# A helical minibinder against the methyltransferase RsmD

The target is RsmD, the bacterial 16S rRNA (guanine(966)-N(2))-methyltransferase.

Target sequence: MRIIGGLARGINLKSPPAGDGIKPTMDRVRESVFNTLEPLMGATVVDLFACTGALGLEAASRQADRVAWFEHKRSLCKVIDENIRRVSKSMGDAMPENKLYPADVLMAPKLLSHWTPDIIFADPPYNPNDQQKGSIDLLSDDGIHDWAGDALMIMEQSKRNPLHPNCMGLWKVVRQKVYGNQLVYYLRAN

Starting minibinder, the first working design: MTDAERLAELTREGEAAAEEADPEAVRRLKELMRDLPGYKRPQRAIFRLFIRRRVPEGRGNFR

This is the structural model for those sequences.
Amino acid sequence: MRIIGGLARGINLKSPPAGDGIKPTMDRVRESVFNTLEPLMGATVVDLFACTGALGLEAASRQADRVAWFEHKRSLCKVIDENIRRVSKSMGDAMPENKLYPADVLMAPKLLSHWTPDIIFADPPYNPNDQQKGSIDLLSDDGIHDWAGDALMIMEQSKRNPLHPNCMGLWKVVRQKVYGNQLVYYLRAN
Amino acid sequence: MTDAERLAELTREGEAAAEEADPEAVRRLKELMRDLPGYKRPQRAIFRLFIRRRVPEGRGNFR
Repeated sequence: MRIIGGLARGINLKSPPAGDGIKPTMDRVRESVFNTLEPLMGATVVDLFACTGALGLEAASRQADRVAWFEHKRSLCKVIDENIRRVSKSMGDAMPENKLYPADVLMAPKLLSHWTPDIIFADPPYNPNDQQKGSIDLLSDDGIHDWAGDALMIMEQSKRNPLHPNCMGLWKVVRQKVYGNQLVYYLRAN
Repeated sequence: MTDAERLAELTREGEAAAEEADPEAVRRLKELMRDLPGYKRPQRAIFRLFIRRRVPEGRGNFR
């Protein structure tokens, strides 16, 4: 996987350890999303469920103002740290203010209370187990809703696991796009 | 033109371009934003206008 556009275009990102079962967002999905979002200068971007950090790093490469990542899994945090270092080396002084939070995504309103997000990426596990947070947990959380304010949330889901109607009590879908077996939802808080 | 006057002019032009949000306005916005390096408050304000127009909350009932 590589950075698609911006100042760090072409930088190769470290993949997750084999056997983690998590696949990164497809290149065509990233390209389409970022074509919608550009220009990103001025944007505060938060990458929830960051995995390899690719979405937040793409935003940084396209000159977002500041970027944060949330990832609970320690092995993935190490991958994100390496990828931040690779992109930072390429961008030098152009690398924006950034921070990785090795924490549960629901801690974002507390840990980033001083940031008003503009763009929130969320790629939760499609079938969360009892120890994982999924789309329902994120979209039903009052803290996330109040912290997000006017932010645009971009959430990837599978066609087999579309957003549950009850998740839309606090959030509304304002755009959606289909890419093969994947759905990308653009959401705003009610 | 002073730096303050230049900044004010670029900010007004950027906000106008952000509100239009069509493909030509996006190209113009990219050019204008390059001229605002280090002026984070105007950049943040312009981005918020742009993204609201690019991906609106939804059309209310208008009469």

Every structure and every effect on binding described here was computed, not measured, and any of these predictions could be wrong.

## Arg34 and Arg44, facing the target's 41–42 loop

The first variant carried two mutations in the binder, R34Y on helix 2 and R44D on helix 3. Together they were predicted to strongly destabilize the complex, so the working design stayed as it was. In that design the binder's Arg34 only grazed the target's Met41. Arg44 did more: it lay against Gly42, formed a salt bridge with the target's Asp65 and sat near the like-charged Arg66. With both mutations in place, the model no longer settled on a dependable pose. Aspartate at 44 would set a negative charge beside Asp65, which probably hurt, although this variant cannot separate the two changes.

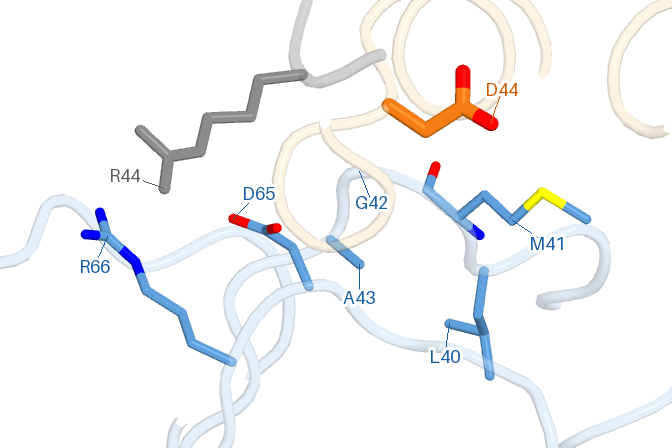
R44D laid onto the earlier design's pose, with the old side chain in gray, the new one in orange and target residues Leu40, Met41, Gly42, Ala43, Asp65 and Arg66 in blue. These views use one predicted model apiece and draw its polar contacts as dashes; the text goes by what most predictions agree on, which may be fewer bonds.

## The end of helix 3, beside the target's strands

The next variant had a single mutation, E57K, near the end of helix 3. It was predicted to strongly destabilize the complex and was not kept. The binder's Glu57 had sat close to the target's Asp150, two negative charges side by side. Lysine should have eased that repulsion, yet the predicted pose became unreliable. The contacts do not explain this result.

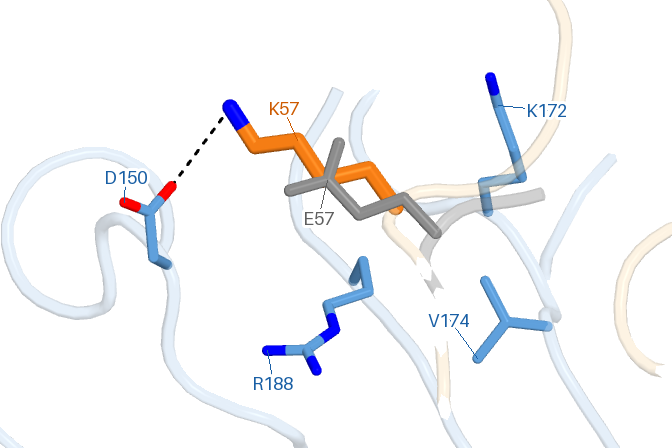
E57K, shown with target residues Asp150, Lys172, Val174 and Arg188.

V55A came next, two positions earlier on the same helix. This mutation, too, was predicted to destabilize the complex strongly, and the working design did not change. Val55 had packed on the target's Leu152 and Tyr186, while its own backbone hydrogen-bonded to Arg188. No trustworthy pose remained with alanine. The smaller side chain probably covered too little of that hydrophobic surface.

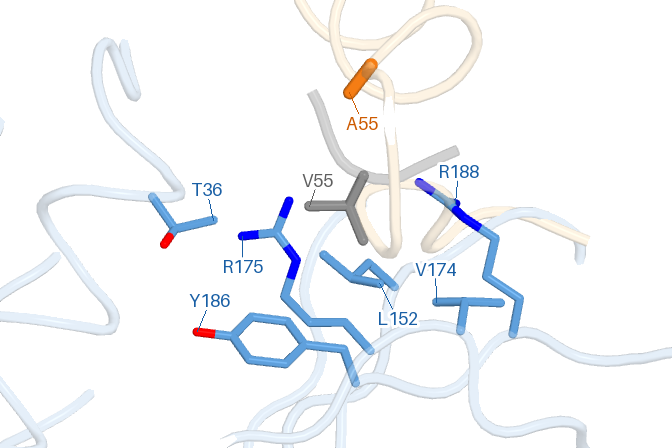
V55A laid onto the earlier design's pose, with target residues Thr36, Leu152, Val174, Arg175, Tyr186 and Arg188.

Another variant combined R52F with V55T. A strongly destabilized complex was predicted, and neither mutation was carried forward. Arg52 had formed a salt bridge with the target's Asp150, and Val55 had made the contacts just described. The model could not place this variant confidently. Phenylalanine cannot replace the charge pairing and threonine is more polar than valine, so either change may have contributed; the pair does not show which mattered more.

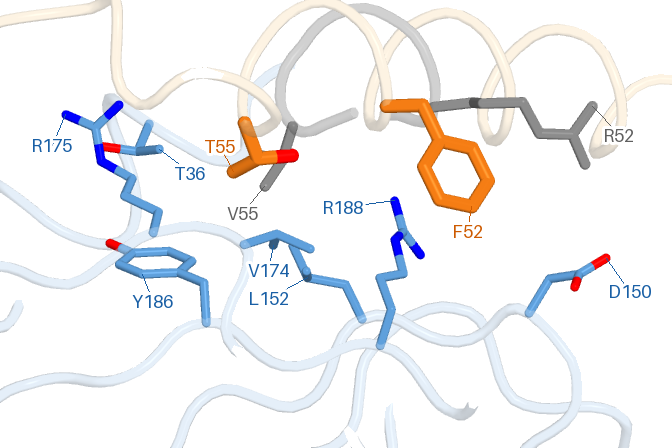
V55T and R52F, shown with target residues Thr36, Asp150, Leu152, Val174, Arg175, Tyr186 and Arg188.

The following mutation was R54E, also on helix 3. It was predicted to strongly destabilize the complex, leaving the working design untouched. Arg54's side chain had hydrogen-bonded to the backbone of the target's Thr36 and packed against that residue. With glutamate the pose was lost. The mutation reverses the charge, but Arg54 had no charged partner among its contacts, so they do not settle the cause.

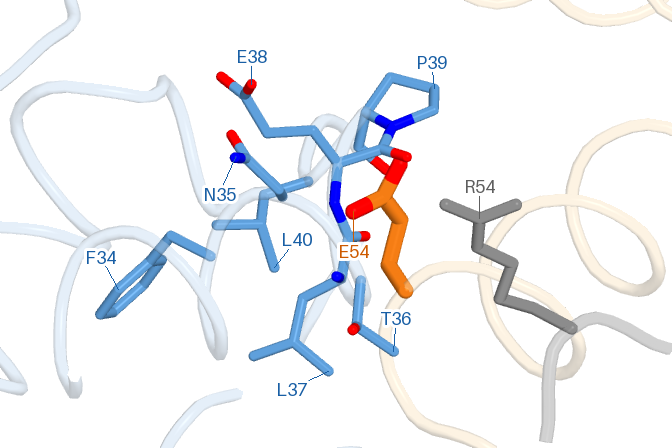
R54E laid onto the earlier design's pose, with target residues Phe34, Asn35, Thr36, Leu37, Glu38, Pro39 and Leu40.

## Residues 43 and 44, at the start of helix 3

Position 44 was then changed alone, by R44I. The prediction was again a strongly destabilized complex, and arginine stayed. Here the starting contacts were the same as before: packing on Gly42, the salt bridge with Asp65 and the nearby Arg66. Isoleucine gave no pose worth reading. It is hydrophobic and uncharged, so it could not have kept the pairing with Asp65, the likeliest reason for the loss.

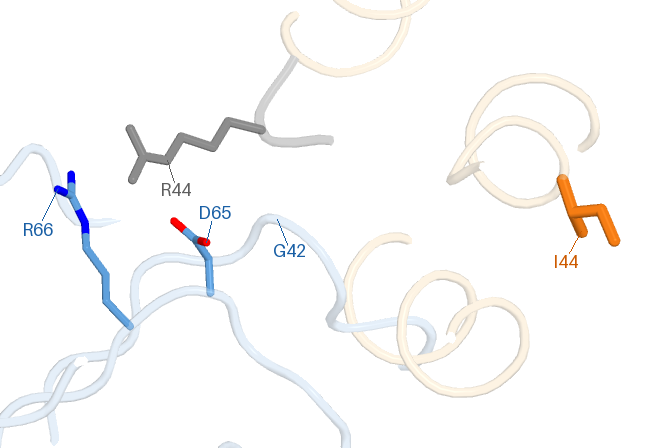
R44I laid onto the earlier design's pose, with target residues Gly42, Asp65 and Arg66.

One position earlier, the mutation was Q43A. It was predicted to strongly stabilize the complex, and the variant became the working design. Gln43 had packed on the target's Met41, whereas Ala43 only brushed Met41 and Gly42. The larger changes were on helix 2. Val26 and Arg27 now packed on Pro39, and Lys30's side chain hydrogen-bonded to the backbone of Met41. In exchange, Leu29 left Pro39, and Lys30 stopped packing on Glu38 and Pro39. The benefit may therefore have come from helix 2 resettling on the loop, not from residue 43 itself.

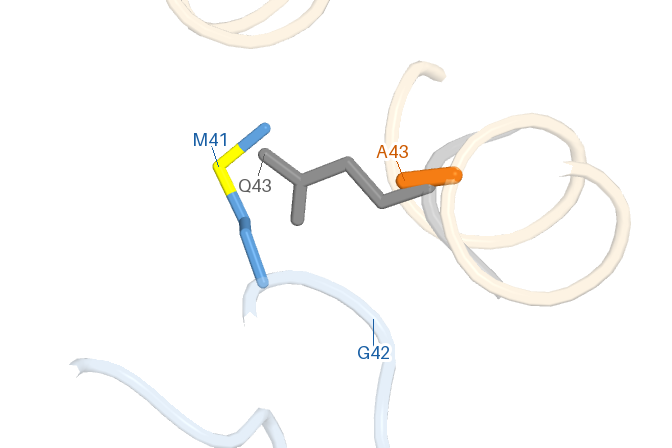
Q43A, shown with target residues Met41 and Gly42.

With Ala43 in place, the next variant tested R44V. It was predicted to strongly destabilize the complex and was dropped. In the new working design Arg44 still packed on Gly42 near Arg66, but its salt bridge with Asp65 was no longer modelled. Valine left no confident placement. Like isoleucine, it brings no positive charge to a region where the target has Asp65 and Asp118, though without a modelled salt bridge that explanation is weaker here.

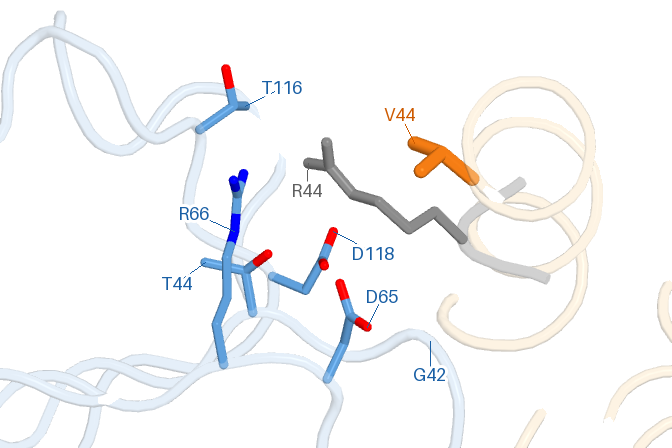
R44V laid onto the earlier design's pose, with target residues Gly42, Thr44, Asp65, Arg66, Thr116 and Asp118.

## Phe47, over the loop residues

F47L changed an aromatic residue in the middle of helix 3. The mutation was predicted to destabilize the complex, clearly but less severely than the valine at 44, and Phe47 was retained. Phenylalanine had packed on the target's Leu40, Gly42, Ala43, Asp118 and Ile119; leucine kept only Leu40, Ala43 and Asp118. Elsewhere, salt bridges appeared from Arg27 to Glu38, Arg44 to Asp118 and Arg48 to Asp150. However, Ile51 lost its packing on Leu37 and its backbone hydrogen bond to Arg188, and Glu57 lost contact with Lys172. Leucine's smaller, non-aromatic side chain probably filled the site less well.

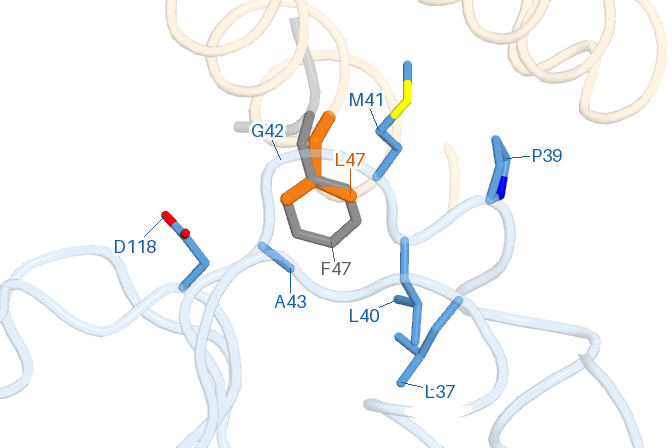
F47L, shown with target residues Leu37, Pro39, Leu40, Met41, Gly42, Ala43 and Asp118.

## Positions 54 and 56, near Thr36 and Arg188

P56L placed a larger hydrophobic residue near the end of helix 3. It was predicted to destabilize the complex, and proline remained. Pro56 had scarcely met the target's Val174, while Leu56 packed on both Val174 and Arg188. Arg27 also gained a salt bridge with Glu38, and Arg44 packed on and paired with Asp118, moving out of range of Arg66. Against this, Phe47 lost Gly42 and Ile51 lost its backbone hydrogen bond to Arg188. More contact at 56 evidently did not suffice, perhaps because leucine offers Arg188 no opposite charge.

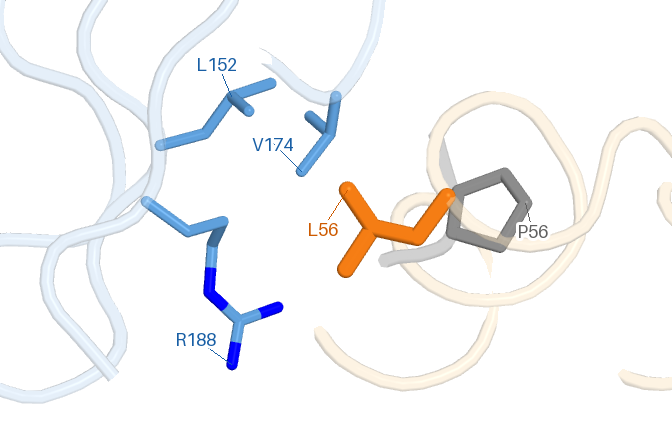
P56L, shown with target residues Leu152, Val174 and Arg188.

R54H returned to the arginine beside Thr36. The complex was predicted to be strongly destabilized, so the mutation was rejected. In the working design Arg54's side chain hydrogen-bonded to the backbones of Asn35 and Thr36 and packed on Thr36, while its own backbone bonded to Arg175. Histidine kept only the hydrogen bond to Thr36's backbone. Arg44 gained packing on Asp65, but Val55 lost contact with Arg175 and Glu57 with Arg188. Contacts were lost at several positions, and the model does not show which loss mattered.

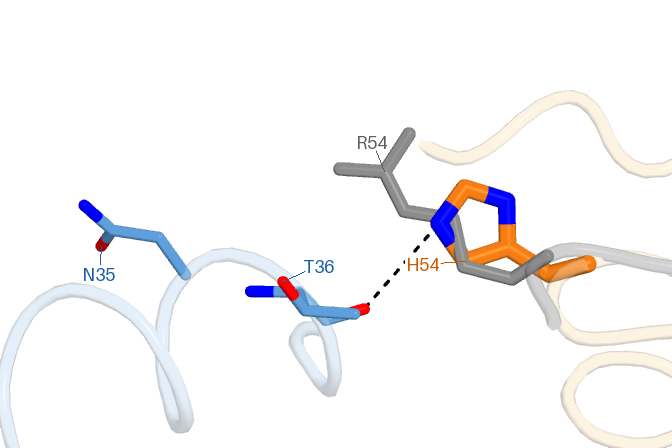
R54H, shown with target residues Asn35 and Thr36.

## Arg48, opposite Asp118

R48N replaced another helix 3 arginine. It was predicted to strongly destabilize the complex, and the working design kept Arg48. That residue had formed a salt bridge with the target's Asp118. Asparagine is shorter and uncharged, so it could not maintain the pairing, which probably explains why no reliable pose emerged.

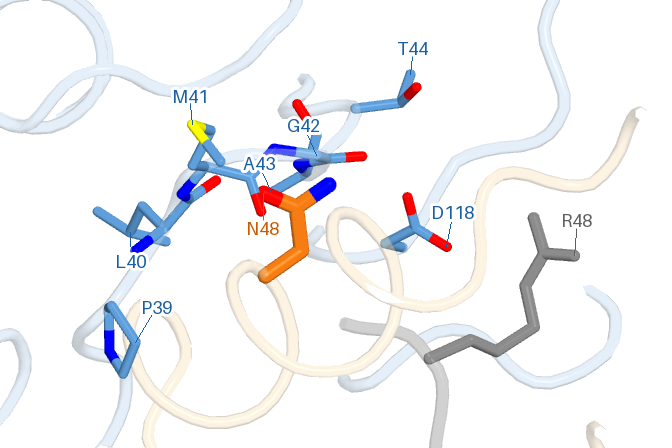
R48N laid onto the earlier design's pose, with target residues Pro39, Leu40, Met41, Gly42, Ala43, Thr44 and Asp118.

## Position 56 again, and Ile51

P56D put an acidic residue where leucine had been tried. This mutation was predicted to stabilize the complex and became part of the working design, alongside Ala43. Asp56 packed on Val174 and Arg188, as leucine had, but also formed a salt bridge with Arg188. That added charge pairing is the plausible source of the gain. Arg27 also paired with Glu38, Lys30 packed on Pro39 and Arg44 on Asp118. The costs were Phe47's contact with Gly42 and two backbone hydrogen bonds, from Ile51 to Arg188 and from Arg54 to Arg175.

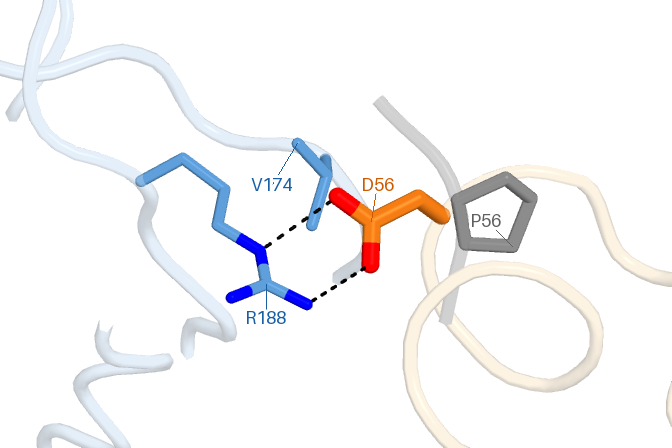
P56D, shown with target residues Val174 and Arg188.

I51R then altered a hydrophobic position on helix 3. It was predicted to strongly destabilize the complex, and isoleucine stayed. Ile51 had packed on the target's Leu37 and Leu152. A long, charged arginine is poorly suited to that greasy spot, which would fit the loss of a confident pose.

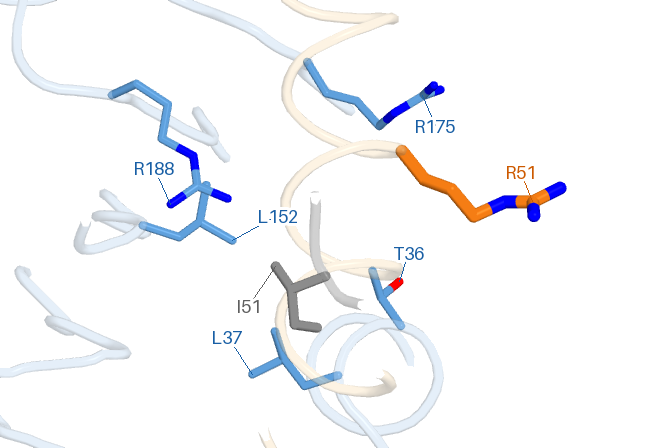
I51R laid onto the earlier design's pose, with target residues Thr36, Leu37, Leu152, Arg175 and Arg188.

## Positions 43, 54 and 56 in combination

The next variant paired A43Q, which restored the original glutamine, with R54T. Together they were predicted to stabilize the complex, and both entered the working design, which kept Asp56. Gln43 packed on Met41 again, while Thr54 hardly met Thr36 and gave up arginine's hydrogen bonds to the backbones of Asn35 and Thr36. Glu31 now packed on Met41, and the backbones of Asp56 and Glu57 hydrogen-bonded to Arg175. Tyr39 lost Met41, Phe47 lost Pro39 and Asp56 lost Val174. The new bonds to Arg175 may have compensated for those lost at 54, but the two mutations cannot be credited separately.

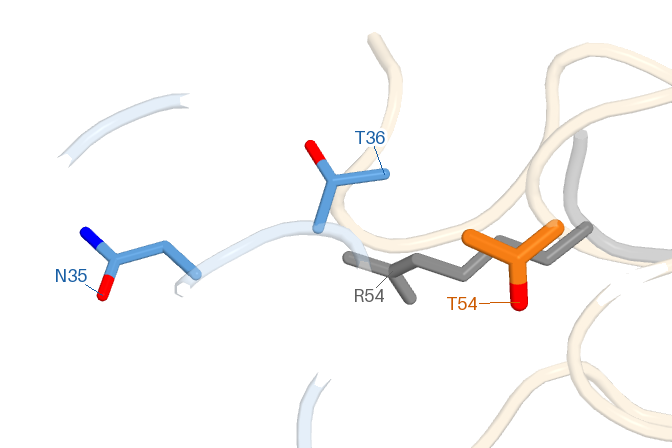
R54T, shown with target residues Asn35 and Thr36.

Another variant joined Q43M to D56Q. It was predicted to strongly destabilize the complex, and neither mutation was kept. Met43 packed on both Met41 and Gly42, slightly more contact than glutamine had made. Gln56, however, held no lasting contact, losing the salt bridge with Arg188 and the backbone hydrogen bond to Arg175. Arg44 regained its salt bridge with Asp65 but lost its packing on Asp118 and its side chain's hydrogen bond to the backbone of Thr116. Phe47 gained Gly42, Asn61 gained Thr36, and Lys30 lost Pro39. The missing charge at 56 is a likely contributor, although the effect of Met43 was not isolated.

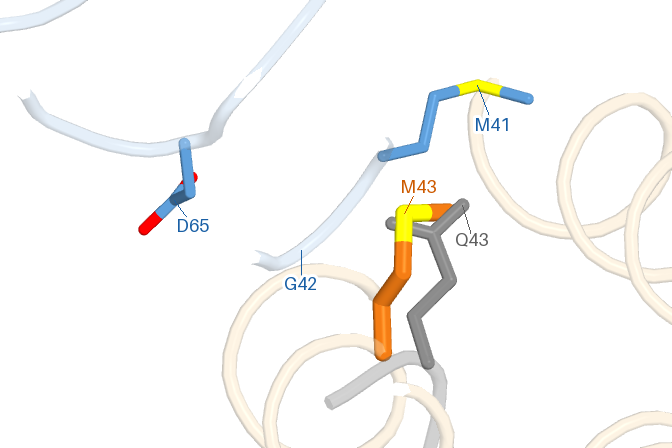
Q43M, shown with target residues Met41, Gly42 and Asp65.

## The final complex

The best design was therefore the one with Gln43, Thr54 and Asp56. It differs from the starting minibinder only by R54T and P56D, and was predicted to be strongly stabilized relative to it.

Final design: MTDAERLAELTREGEAAAEEADPEAVRRLKELMRDLPGYKRPQRAIFRLFIRRTVDEGRGNFR

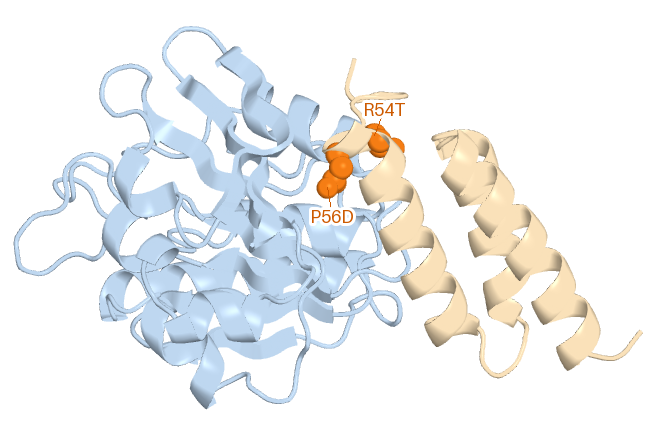
The whole final complex, with the target in pale blue, the binder in pale orange and the side chains that differ from the start as orange spheres.

## What RsmD wants from a binder

The predictions favor a helix 3 that sets hydrophobic side chains between basic ones. Phe47 should stay aromatic to cover Leu40, Ala43, Asp118 and Ile119. Ile51 should stay hydrophobic against Leu37 and Leu152, and Val55 should keep its bulk against Leu152 and Tyr186.

Arginine is favored at 44 and 48, near the target's Asp65 and Asp118. Aspartate, isoleucine and valine all fared badly at 44, the aspartate alongside R34Y, as did asparagine at 48. Arg52 pairs with Asp150, but its replacement was tested only together with V55T.

At position 56 an acidic side chain suits Arg188. Leucine packed there without helping, and glutamine failed in company with Q43M. Position 57 should not become lysine, for reasons the contacts leave open.

Two positions call for caution. At 54, glutamate and histidine were unfavorable, while threonine was accepted only together with A43Q. At 43, alanine helped in the starting design, yet glutamine returned in a better one, so the best choice seems to depend on its surroundings.